# Substitutions in a nanobody against an Acinetobacter transcriptional regulator

The target was a transcriptional regulator from Acinetobacter, or possibly one domain of it. The modelled site spanned several helices and loops, along with stretches near both ends of the chain.

Target sequence: MQSLKTGEQVKQDFIACGDTIHAWSVRNGFDPSEVYRVINGYNKATKGKGFLIAVALGMKAKPAHNAKNSTIYPNFA

Starting nanobody (VHH): QVQLVESGGGLVQAGGSLRLSCAASGSISSINYMGWYRQAPGKERELVAAITSIGSTNYADSVKGRFTISRDNAKNTVYLQMNSLKPEDTAVYYCNFWKIRGGAYTGEAYDYWGKGTPVTVSS

Predicted structure:
């Protein structure tokens, strides 16, 4: 089983790397309030954009195969 | 179009070490997640290790303390240092890059996979 980050661990990661939740959100094209809701647990991040935010922050596991919430470009074999 | 190329796999004796590398060919920026998955014959593909753009790492319990993931953002390259290898680590190892499609109105991501590099750990 993989070890996933809590919202508090994510906040510590931002501090450690000198980035901010707001700046990261804007840079990735997210509304900062939406990202804060995911980090603080007000959005459970089970579907849609909240899930993608959570995966990007290490709070949720990325699916091993394509899911509805992703666009896949094939790799050449 | 982006291609991921893995290297560093091979045959190694138990207790040995290998270092896997994976680099993107083509133009890609702002990768949110880089990871390594593995698949042994007859088993499902499983996450081994992942690293986010803010440096957060995540490991399968079976590899914690033995494997270390790292990334070089300037080269769009991810590495997996595998120490204290066991026969149970035998598998094809796949590189995975994952990038959120930008914009406040999208909920999509791009998912890129390598072809895989075989790792065999003999006793």
């Amino acid at each position: 089983m993989q070890s996933l980050k809590t919202g508090e661990q994510v906040k510590q990661d931002f501090i450690a790397c000198g980035d901010t939740i707001h700046a990261w959100s804007v840079r990735n094209g997210f509304d900062p309030s939406e990202v804060y809701r995911v980090i603080n647990g007000y959005n459970k991040a089970t579907k849609g954009k909240g899930f993608l935010i959570a995966v990007a922050l290490g709070m949720k596991a990325k699916p091993a195969h394509n899911a509805k919430n992703s666009t896949i470009y094939p790799n050449f074999a | 179009q982006v291609q991921l190329v893995e290297s560093g796999g091979g045959l190694v004796q138990a207790g040995g070490s290998l270092r896997l590398s994976c680099a993107a060919s083509g133009s890609i920026s702002s990768i949110n997640y880089m990871g390594w998955y593995r698949q042994a014959p007859g088993k499902e593909r499983e996450l081994v290790a992942a690293i986010t753009s803010i440096g957060s790492t995540n490991y399968a319990d079976s590899v914690k303390g033995r494997f270390t993931i790292s990334r070089d953002n300037a080269k769009n390259t991810v590495y997996l240092q595998m120490n204290s290898l066991k026969p149970e680590d035998t598998a094809v190892y796949y590189c995975n890059f994952w990038k959120i499609r930008g914009g406040a109105y999208t909920g999509e991501a791009y998912d890129y996979w390598g072809k895989g590099t075989p790792v065999t750990v003999s006793s």

Residues are numbered sequentially along each chain, without an antibody numbering scheme. All structures and binding effects here were computed, not measured, and may be mistaken. Each design was made from the best design so far and compared with it.

## 1. Ala109Asn and Asp111Gln

In the nanobody's CDR3, Ala109 grazed target Leu52, Ser70, Thr71 and Ile72, while Asp111 formed a salt bridge with target Lys62. The double substitution ranked worse, and no reliable pose emerged. Glutamine lacks the charge for that bridge, a plausible cost, but the two effects could not be separated.

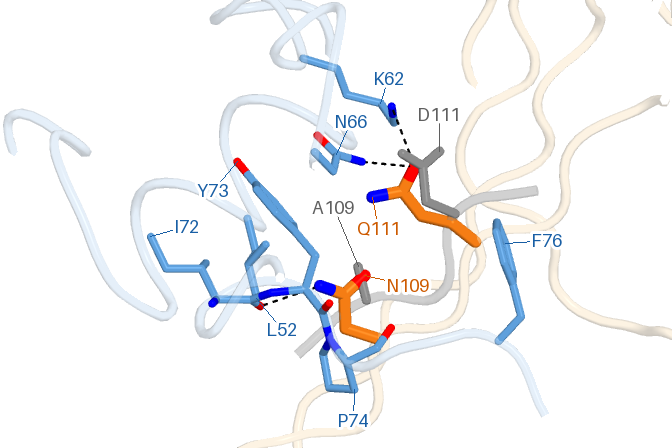
Asp111Gln and Ala109Asn near target Leu52, Lys62 and Ile72, with old side chains gray, new ones orange and target residues blue. Dashes in these pictures mark polar contacts in a single prediction; some don't hold up in repeat predictions, and the text doesn't count them.

## 2. Ile54Met

Ile54, in CDR2, rested against Asp13, Phe14 and Cys17 on a target helix. With methionine, predicted binding was weaker, and the nanobody could not be placed with confidence. Both side chains are hydrophobic, so this patch may prefer the compact, branched shape of isoleucine to a longer, flexible chain.

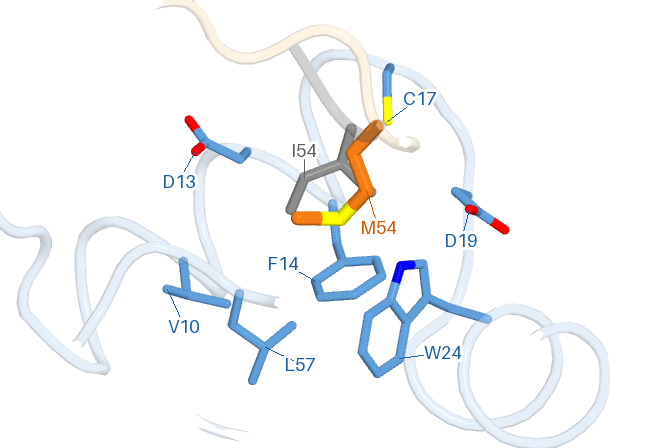
Ile54Met beside target Asp13, Phe14 and Cys17.

## 3. Tyr110Arg

Tyr110 of CDR3 lay against target Tyr73. Replacing it with arginine was predicted to be neutral. The arginine contacted target Asn75 and Phe76 and hydrogen-bonded to the Phe76 backbone, while nanobody Gly102 gained a backbone hydrogen bond with target Asn28. These contacts may only have offset the lost aromatic packing, and the substitution was not kept.

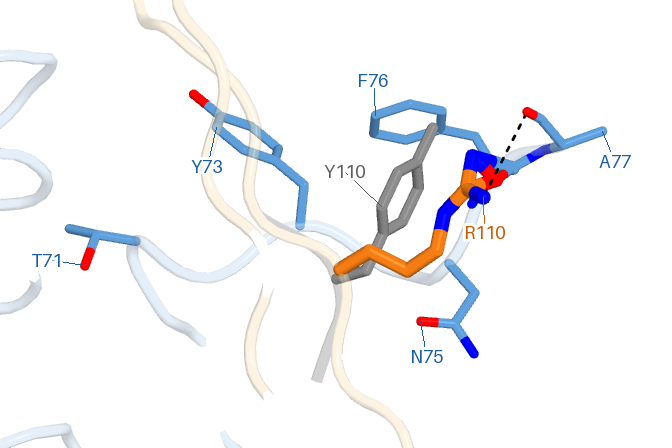
Tyr110Arg with target Tyr73, Asn75 and Phe76.

## 4. Tyr59His

In CDR2, Tyr59 made only glancing contact with target Met1 and Ser3. The histidine design ranked about the same and was set aside. His59 just brushed Met1, and nanobody Ser56 lost its packing against target Lys5. A side chain so lightly engaged probably had little to gain or lose.

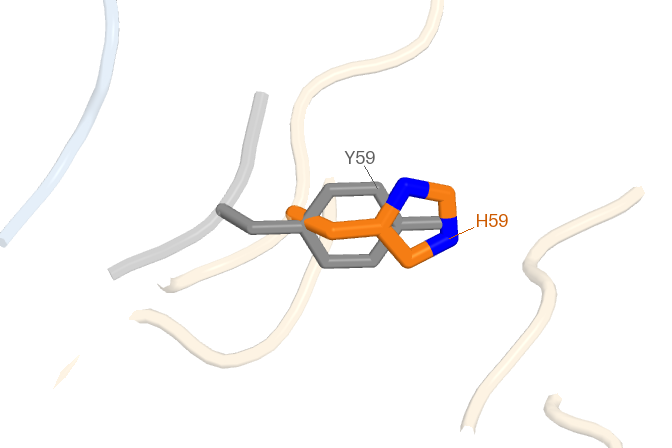
Tyr59His, with no target residue near enough to be drawn.

## 5. Ser56Thr and Asp111Val

Ser56 of CDR2 leaned on target Lys5 and hydrogen-bonded to target Asp13; Asp111 of CDR3 paired with target Lys62. Together, the substitutions were predicted to be deleterious, leaving the pose uncertain. Valine cannot form a salt bridge, and threonine's extra methyl group might crowd its neighbours. Either or both could have been responsible.

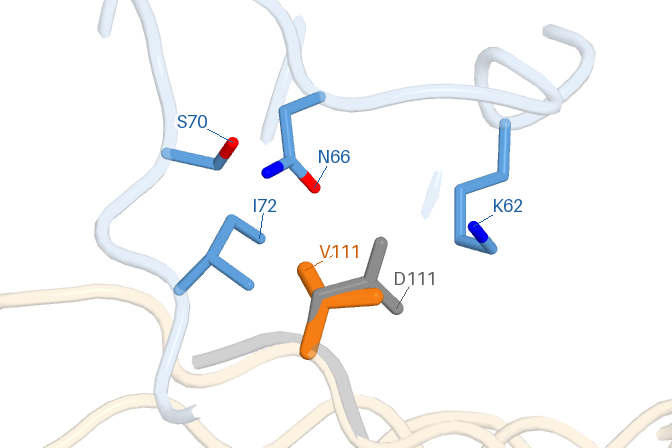
Asp111Val overlaid on the earlier design's pose, near target Lys62 and Asn66.

## 6. Tyr33Glu and Gly107Glu

Tyr33 in CDR1 packed against target Lys62, and Gly107 in CDR3 skimmed target Lys49 and Leu52. This design ranked worse and gave no dependable model of the complex. Glutamates near lysines might seem attractive, but removing an aromatic ring or restricting a flexible glycine could have outweighed any attraction.

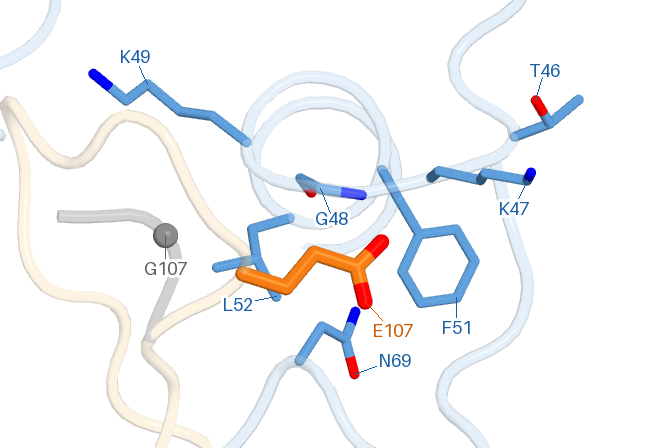
Gly107Glu laid onto the earlier design's pose, near target Lys49 and Leu52.

## 7. Tyr110Met

Here methionine replaced the CDR3 tyrosine that contacted target Tyr73. Predicted binding was essentially unchanged, so the tyrosine stayed. In a shifted pose, Met110 met target Ile72, and nanobody Ala109 and Asp111 gained hydrogen bonds to Tyr73. Nanobody Gly102 bonded to the backbone of target Asn28, while nanobody Trp98 lost contact with target Ala56. As with arginine, the ring appeared dispensable.

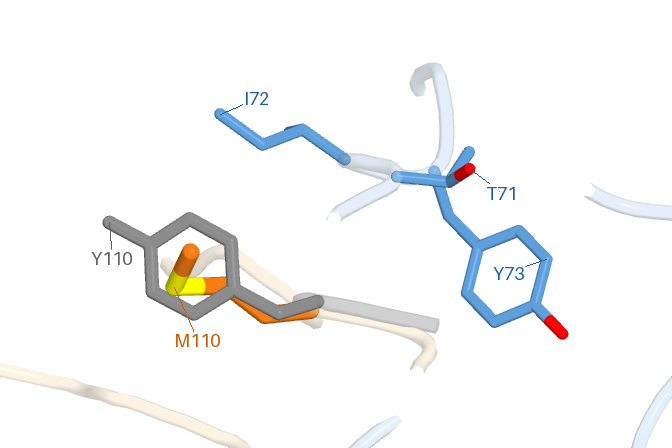
Tyr110Met beside target Thr71, Ile72 and Tyr73.

## 8. Ile100Leu

Ile100 of CDR3 sat against target Phe30 and Ala56. Its isomer leucine was predicted to be neutral and was not adopted. Leu100 still touched Phe30 but exchanged Ala56 for target Asn28 and Leu52. This largely hydrophobic surface seemed to accommodate either branching pattern.

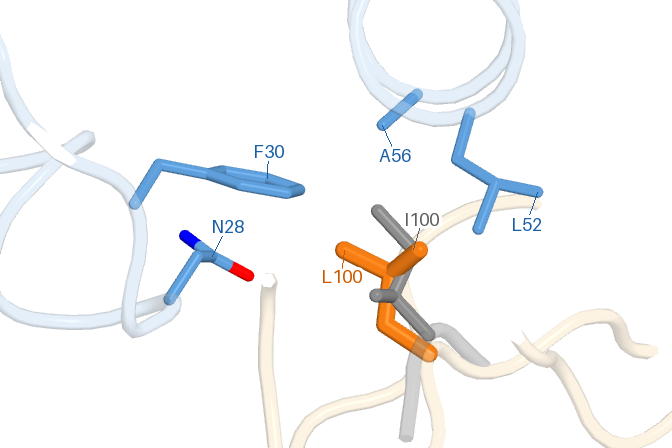
Ile100Leu among target Asn28, Phe30, Leu52 and Ala56.

## 9. Asp111Ser

Asp111, the CDR3 partner of target Lys62, was now changed alone. The serine design ranked worse, with no well-defined pose. Serine is polar but short and uncharged, so the result suggested that the salt bridge mattered. That also fitted both earlier designs that had removed this aspartate.

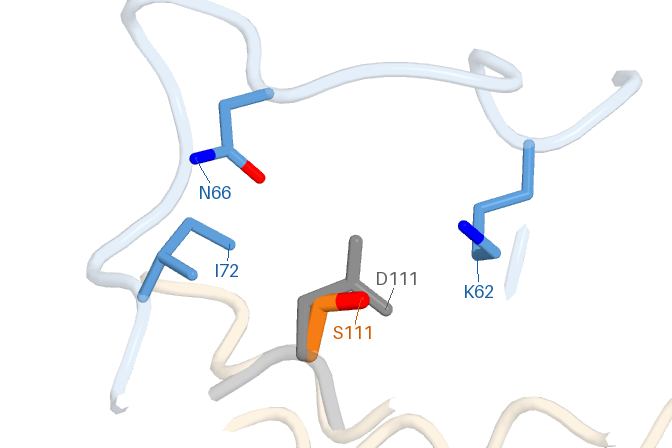
Asp111Ser superimposed on the earlier design's pose, with target Lys62, Asn66 and Ile72.

## 10. Ser56Arg

Arginine took the place of the CDR2 serine that touched target Lys5 and hydrogen-bonded to target Asp13. Predicted binding weakened, and the docking became unreliable. Although arginine could in principle pair with Asp13, it may have been too bulky here, or repelled by Lys5.

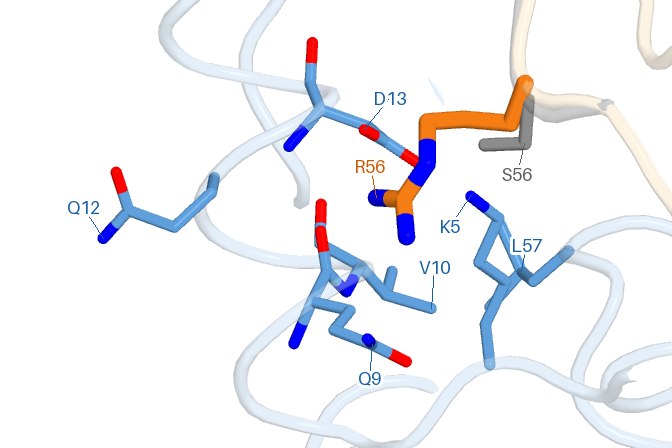
Ser56Arg set onto the earlier design's pose, near target Lys5 and Asp13.

## 11. Ser56Ala

This substitution removed only the hydroxyl from the same serine, next to target Lys5 and Asp13. It was predicted to be deleterious, and no trustworthy pose was found. Crowding could hardly explain this, which pointed to the lost hydrogen bond with Asp13. Taken with arginine and the paired threonine, the result suggested a need for both small size and a hydroxyl.

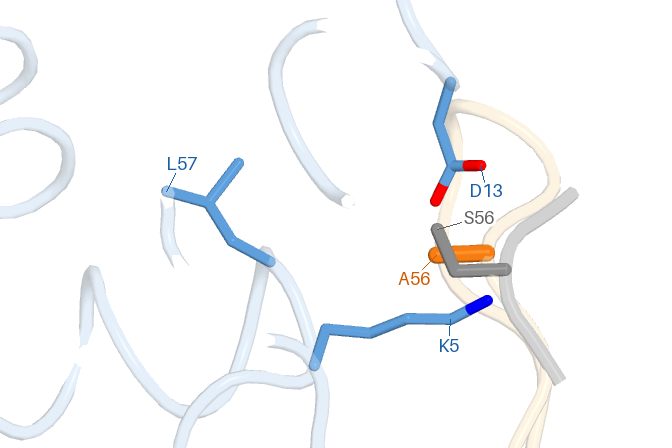
Ser56Ala with target Lys5, Asp13 and Leu57.

## 12. Tyr33Arg

The CDR1 tyrosine lying against target Lys62 was changed to arginine. The design ranked far better and became the best design so far. Arg33 still packed against Lys62, bringing like charges close together, and nanobody Asn96 lost its hydrogen bond to that lysine. These contacts did not explain the gain, since both changes would ordinarily look unfavorable.

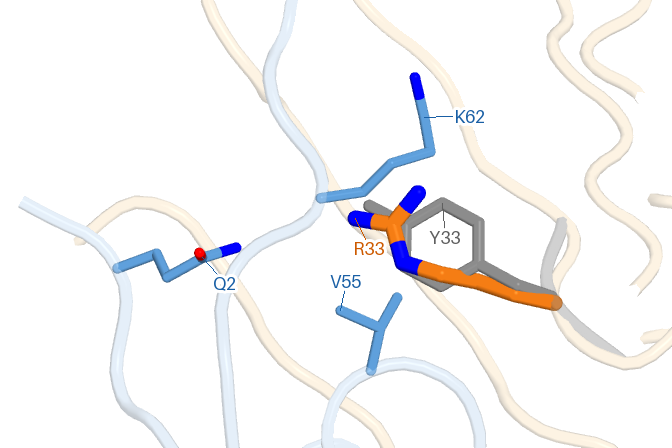
Tyr33Arg near target Gln2, Val55 and Lys62.

## 13. Tyr110Pro

In the design carrying Arg33, Tyr110 of CDR3 had no consistent contact with the target. Proline made predicted binding far weaker, and the complex could not be modelled confidently. Because arginine and methionine had been tolerated earlier, the likely cause lay in the backbone. Proline restricts its angles and removes its amide hydrogen, possibly distorting the loop beside nanobody Asp111.

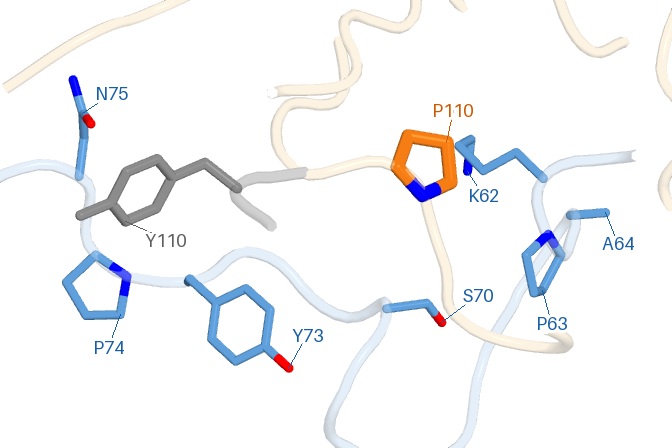
Tyr110Pro overlaid on the earlier design's pose, near target Lys62 and Tyr73.

## 14. Ala109Val

Ala109 in CDR3 now only brushed target Leu52 and Tyr73. Valine was predicted to be beneficial and was carried forward with Arg33. It packed against target Leu52, Thr71 and Tyr73 and formed a backbone-to-backbone hydrogen bond with Thr71, although nanobody Thr52 lost contact with target Ala56. The larger hydrophobic side chain probably filled space that alanine had left open.

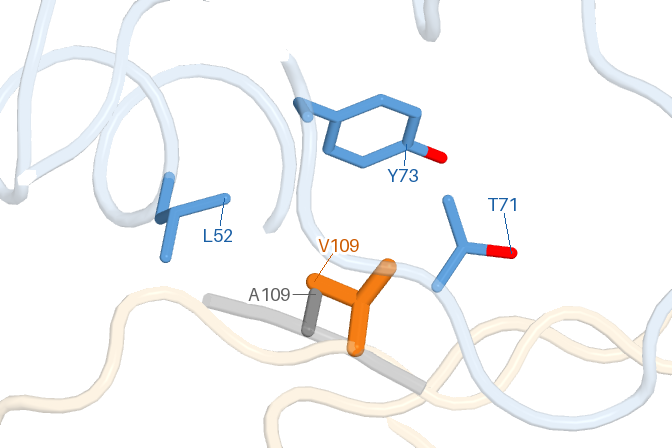
Ala109Val beside target Leu52, Thr71 and Tyr73.

## 15. Ile54Lys

Lysine replaced the CDR2 isoleucine seated on target Asp13, Phe14 and Cys17. This design ranked far worse and had no convincing pose. Despite the nearby aspartate, the charge would probably have faced the nonpolar surface of Phe14 and Cys17. Like methionine, lysine also lacks isoleucine's branching.

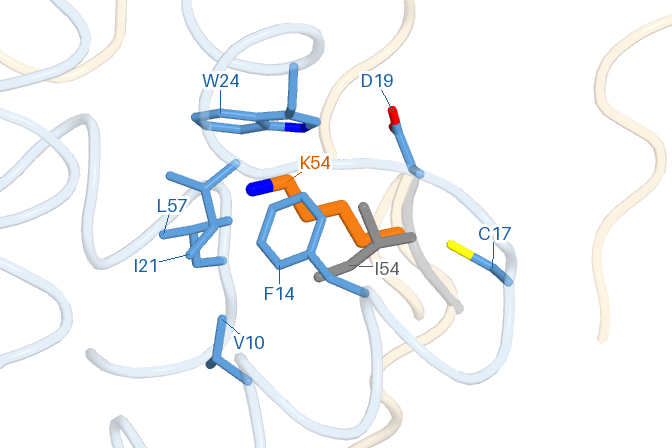
Ile54Lys laid onto the earlier design's pose, near target Phe14, Cys17 and Trp24.

## 16. Asn58Asp and Tyr105Phe

Asn58 of CDR2 contacted target Ser3 and hydrogen-bonded to its backbone, while Tyr105 of CDR3 rested on target Lys49. The pair was predicted to be strongly deleterious, and the binding mode was left unresolved. Aspartate lacks asparagine's hydrogen-bond donor, and phenylalanine lacks tyrosine's hydroxyl. Neither was tried alone, so the cause remained open.

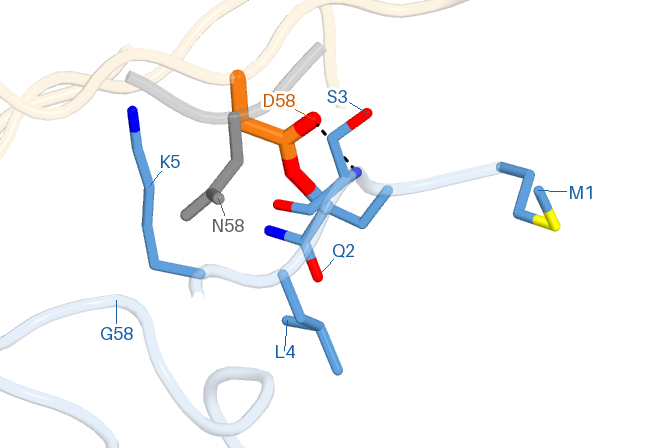
Asn58Asp with target Ser3, Leu4 and Gly58.

## 17. Asp111Arg

This substitution reversed the charge of the CDR3 aspartate bridged to target Lys62. Predicted binding was much weaker, and no pose could be trusted. An attraction had presumably become a repulsion, consistent with every other replacement of Asp111. The success of Arg33 beside the same lysine did not transfer to this position.

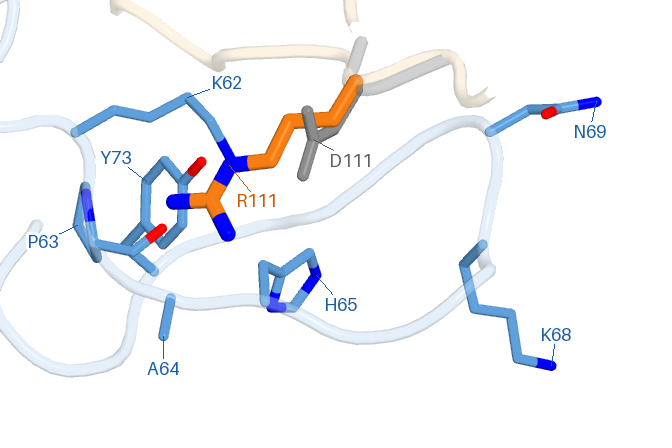
Asp111Arg superimposed on the earlier design's pose, near target Lys62, His65 and Lys68.

## 18. Tyr59Asp and Tyr112Trp

By now, Tyr59 in CDR2 shared a backbone hydrogen bond with target Ser3, and Tyr112 in CDR3 lay against target Asn69. The design ranked better, and both substitutions joined the best design so far.

The pose shifted. Asp59 kept the backbone pairing and added a hydrogen bond between its backbone and Ser3, while Trp112 packed against target Ile72. Nanobody Asn58 gained a hydrogen bond to the backbone of target Gly58. Meanwhile, nanobody Glu108 left target Ile72, and Val109 lost its packing on target Thr71 and Tyr73. Firmer hydrogen bonding or the larger ring may have helped, but neither substitution could be credited alone.

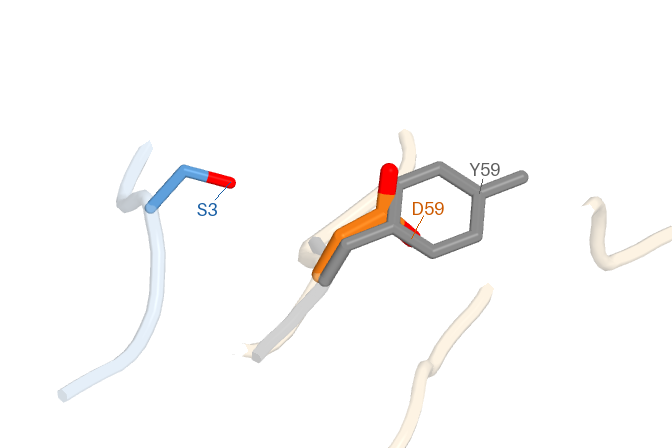
Tyr59Asp next to target Ser3.

## 19. Ile54Leu

Ile54 of CDR2, still against target Asp13, Phe14 and Cys17, was exchanged for leucine. The design ranked worse. In an altered pose, Leu54 retained Phe14 and Cys17 but lost Asp13, and nanobody Ser53 lost its hydrogen bond to target Trp24. Since methionine and lysine had also fallen short, the patch seemed to favor isoleucine's branch close to the backbone.

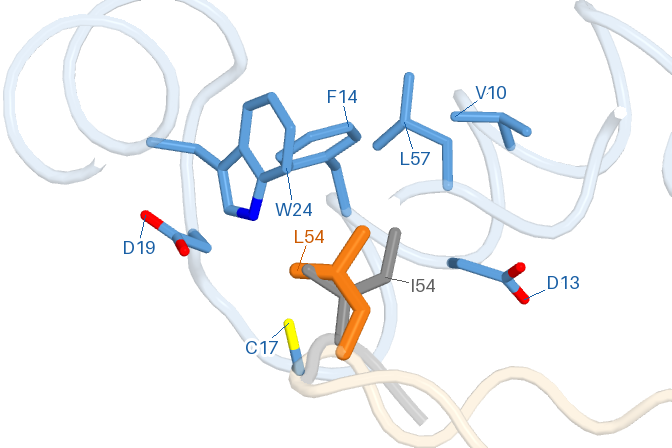
Ile54Leu among target Asp13, Phe14, Cys17 and Trp24.

## The best design and what the target wants

Design 18 was the best overall, carrying Tyr33Arg, Tyr59Asp, Ala109Val and Tyr112Trp. It ranked far better than the starting nanobody, and its interface was predicted with confidence.

Final sequence: QVQLVESGGGLVQAGGSLRLSCAASGSISSINRMGWYRQAPGKERELVAAITSIGSTNDADSVKGRFTISRDNAKNTVYLQMNSLKPEDTAVYYCNFWKIRGGAYTGEVYDWWGKGTPVTVSS

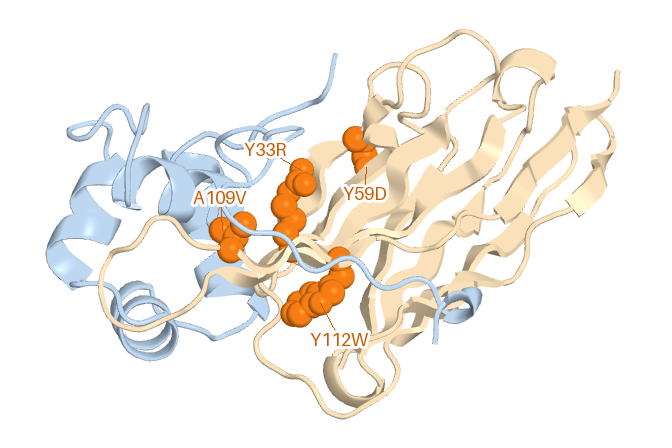
The final complex, with the target pale blue, the nanobody pale orange and side chains that differ from the start as orange spheres.

In CDR2, the predictions favored isoleucine at position 54 against target Phe14 and Cys17, and a small hydroxyl-bearing serine at 56 for target Asp13. Nanobody Asn58 and Asp59 held target Ser3 through hydrogen bonds, though their individual importance was not established.

At target Lys62, the predictions favored a negative charge at nanobody position 111 and, for unexplained reasons, arginine at 33. The target's hydrophobic surface around Phe30, Leu52, Val55 and Ala56 suited nonpolar CDR3 side chains: isoleucine or leucine at 100, valine at 109, and Trp98, which was never varied. Nanobody Trp112 covered target Ile72, but was favored only together with Asp59.

Nanobody position 110 tolerated arginine and methionine, but the predictions argued against proline there. They also argued against removing or reversing the charge at 111, trimming or enlarging Ser56, and replacing Ile54, even with its isomer.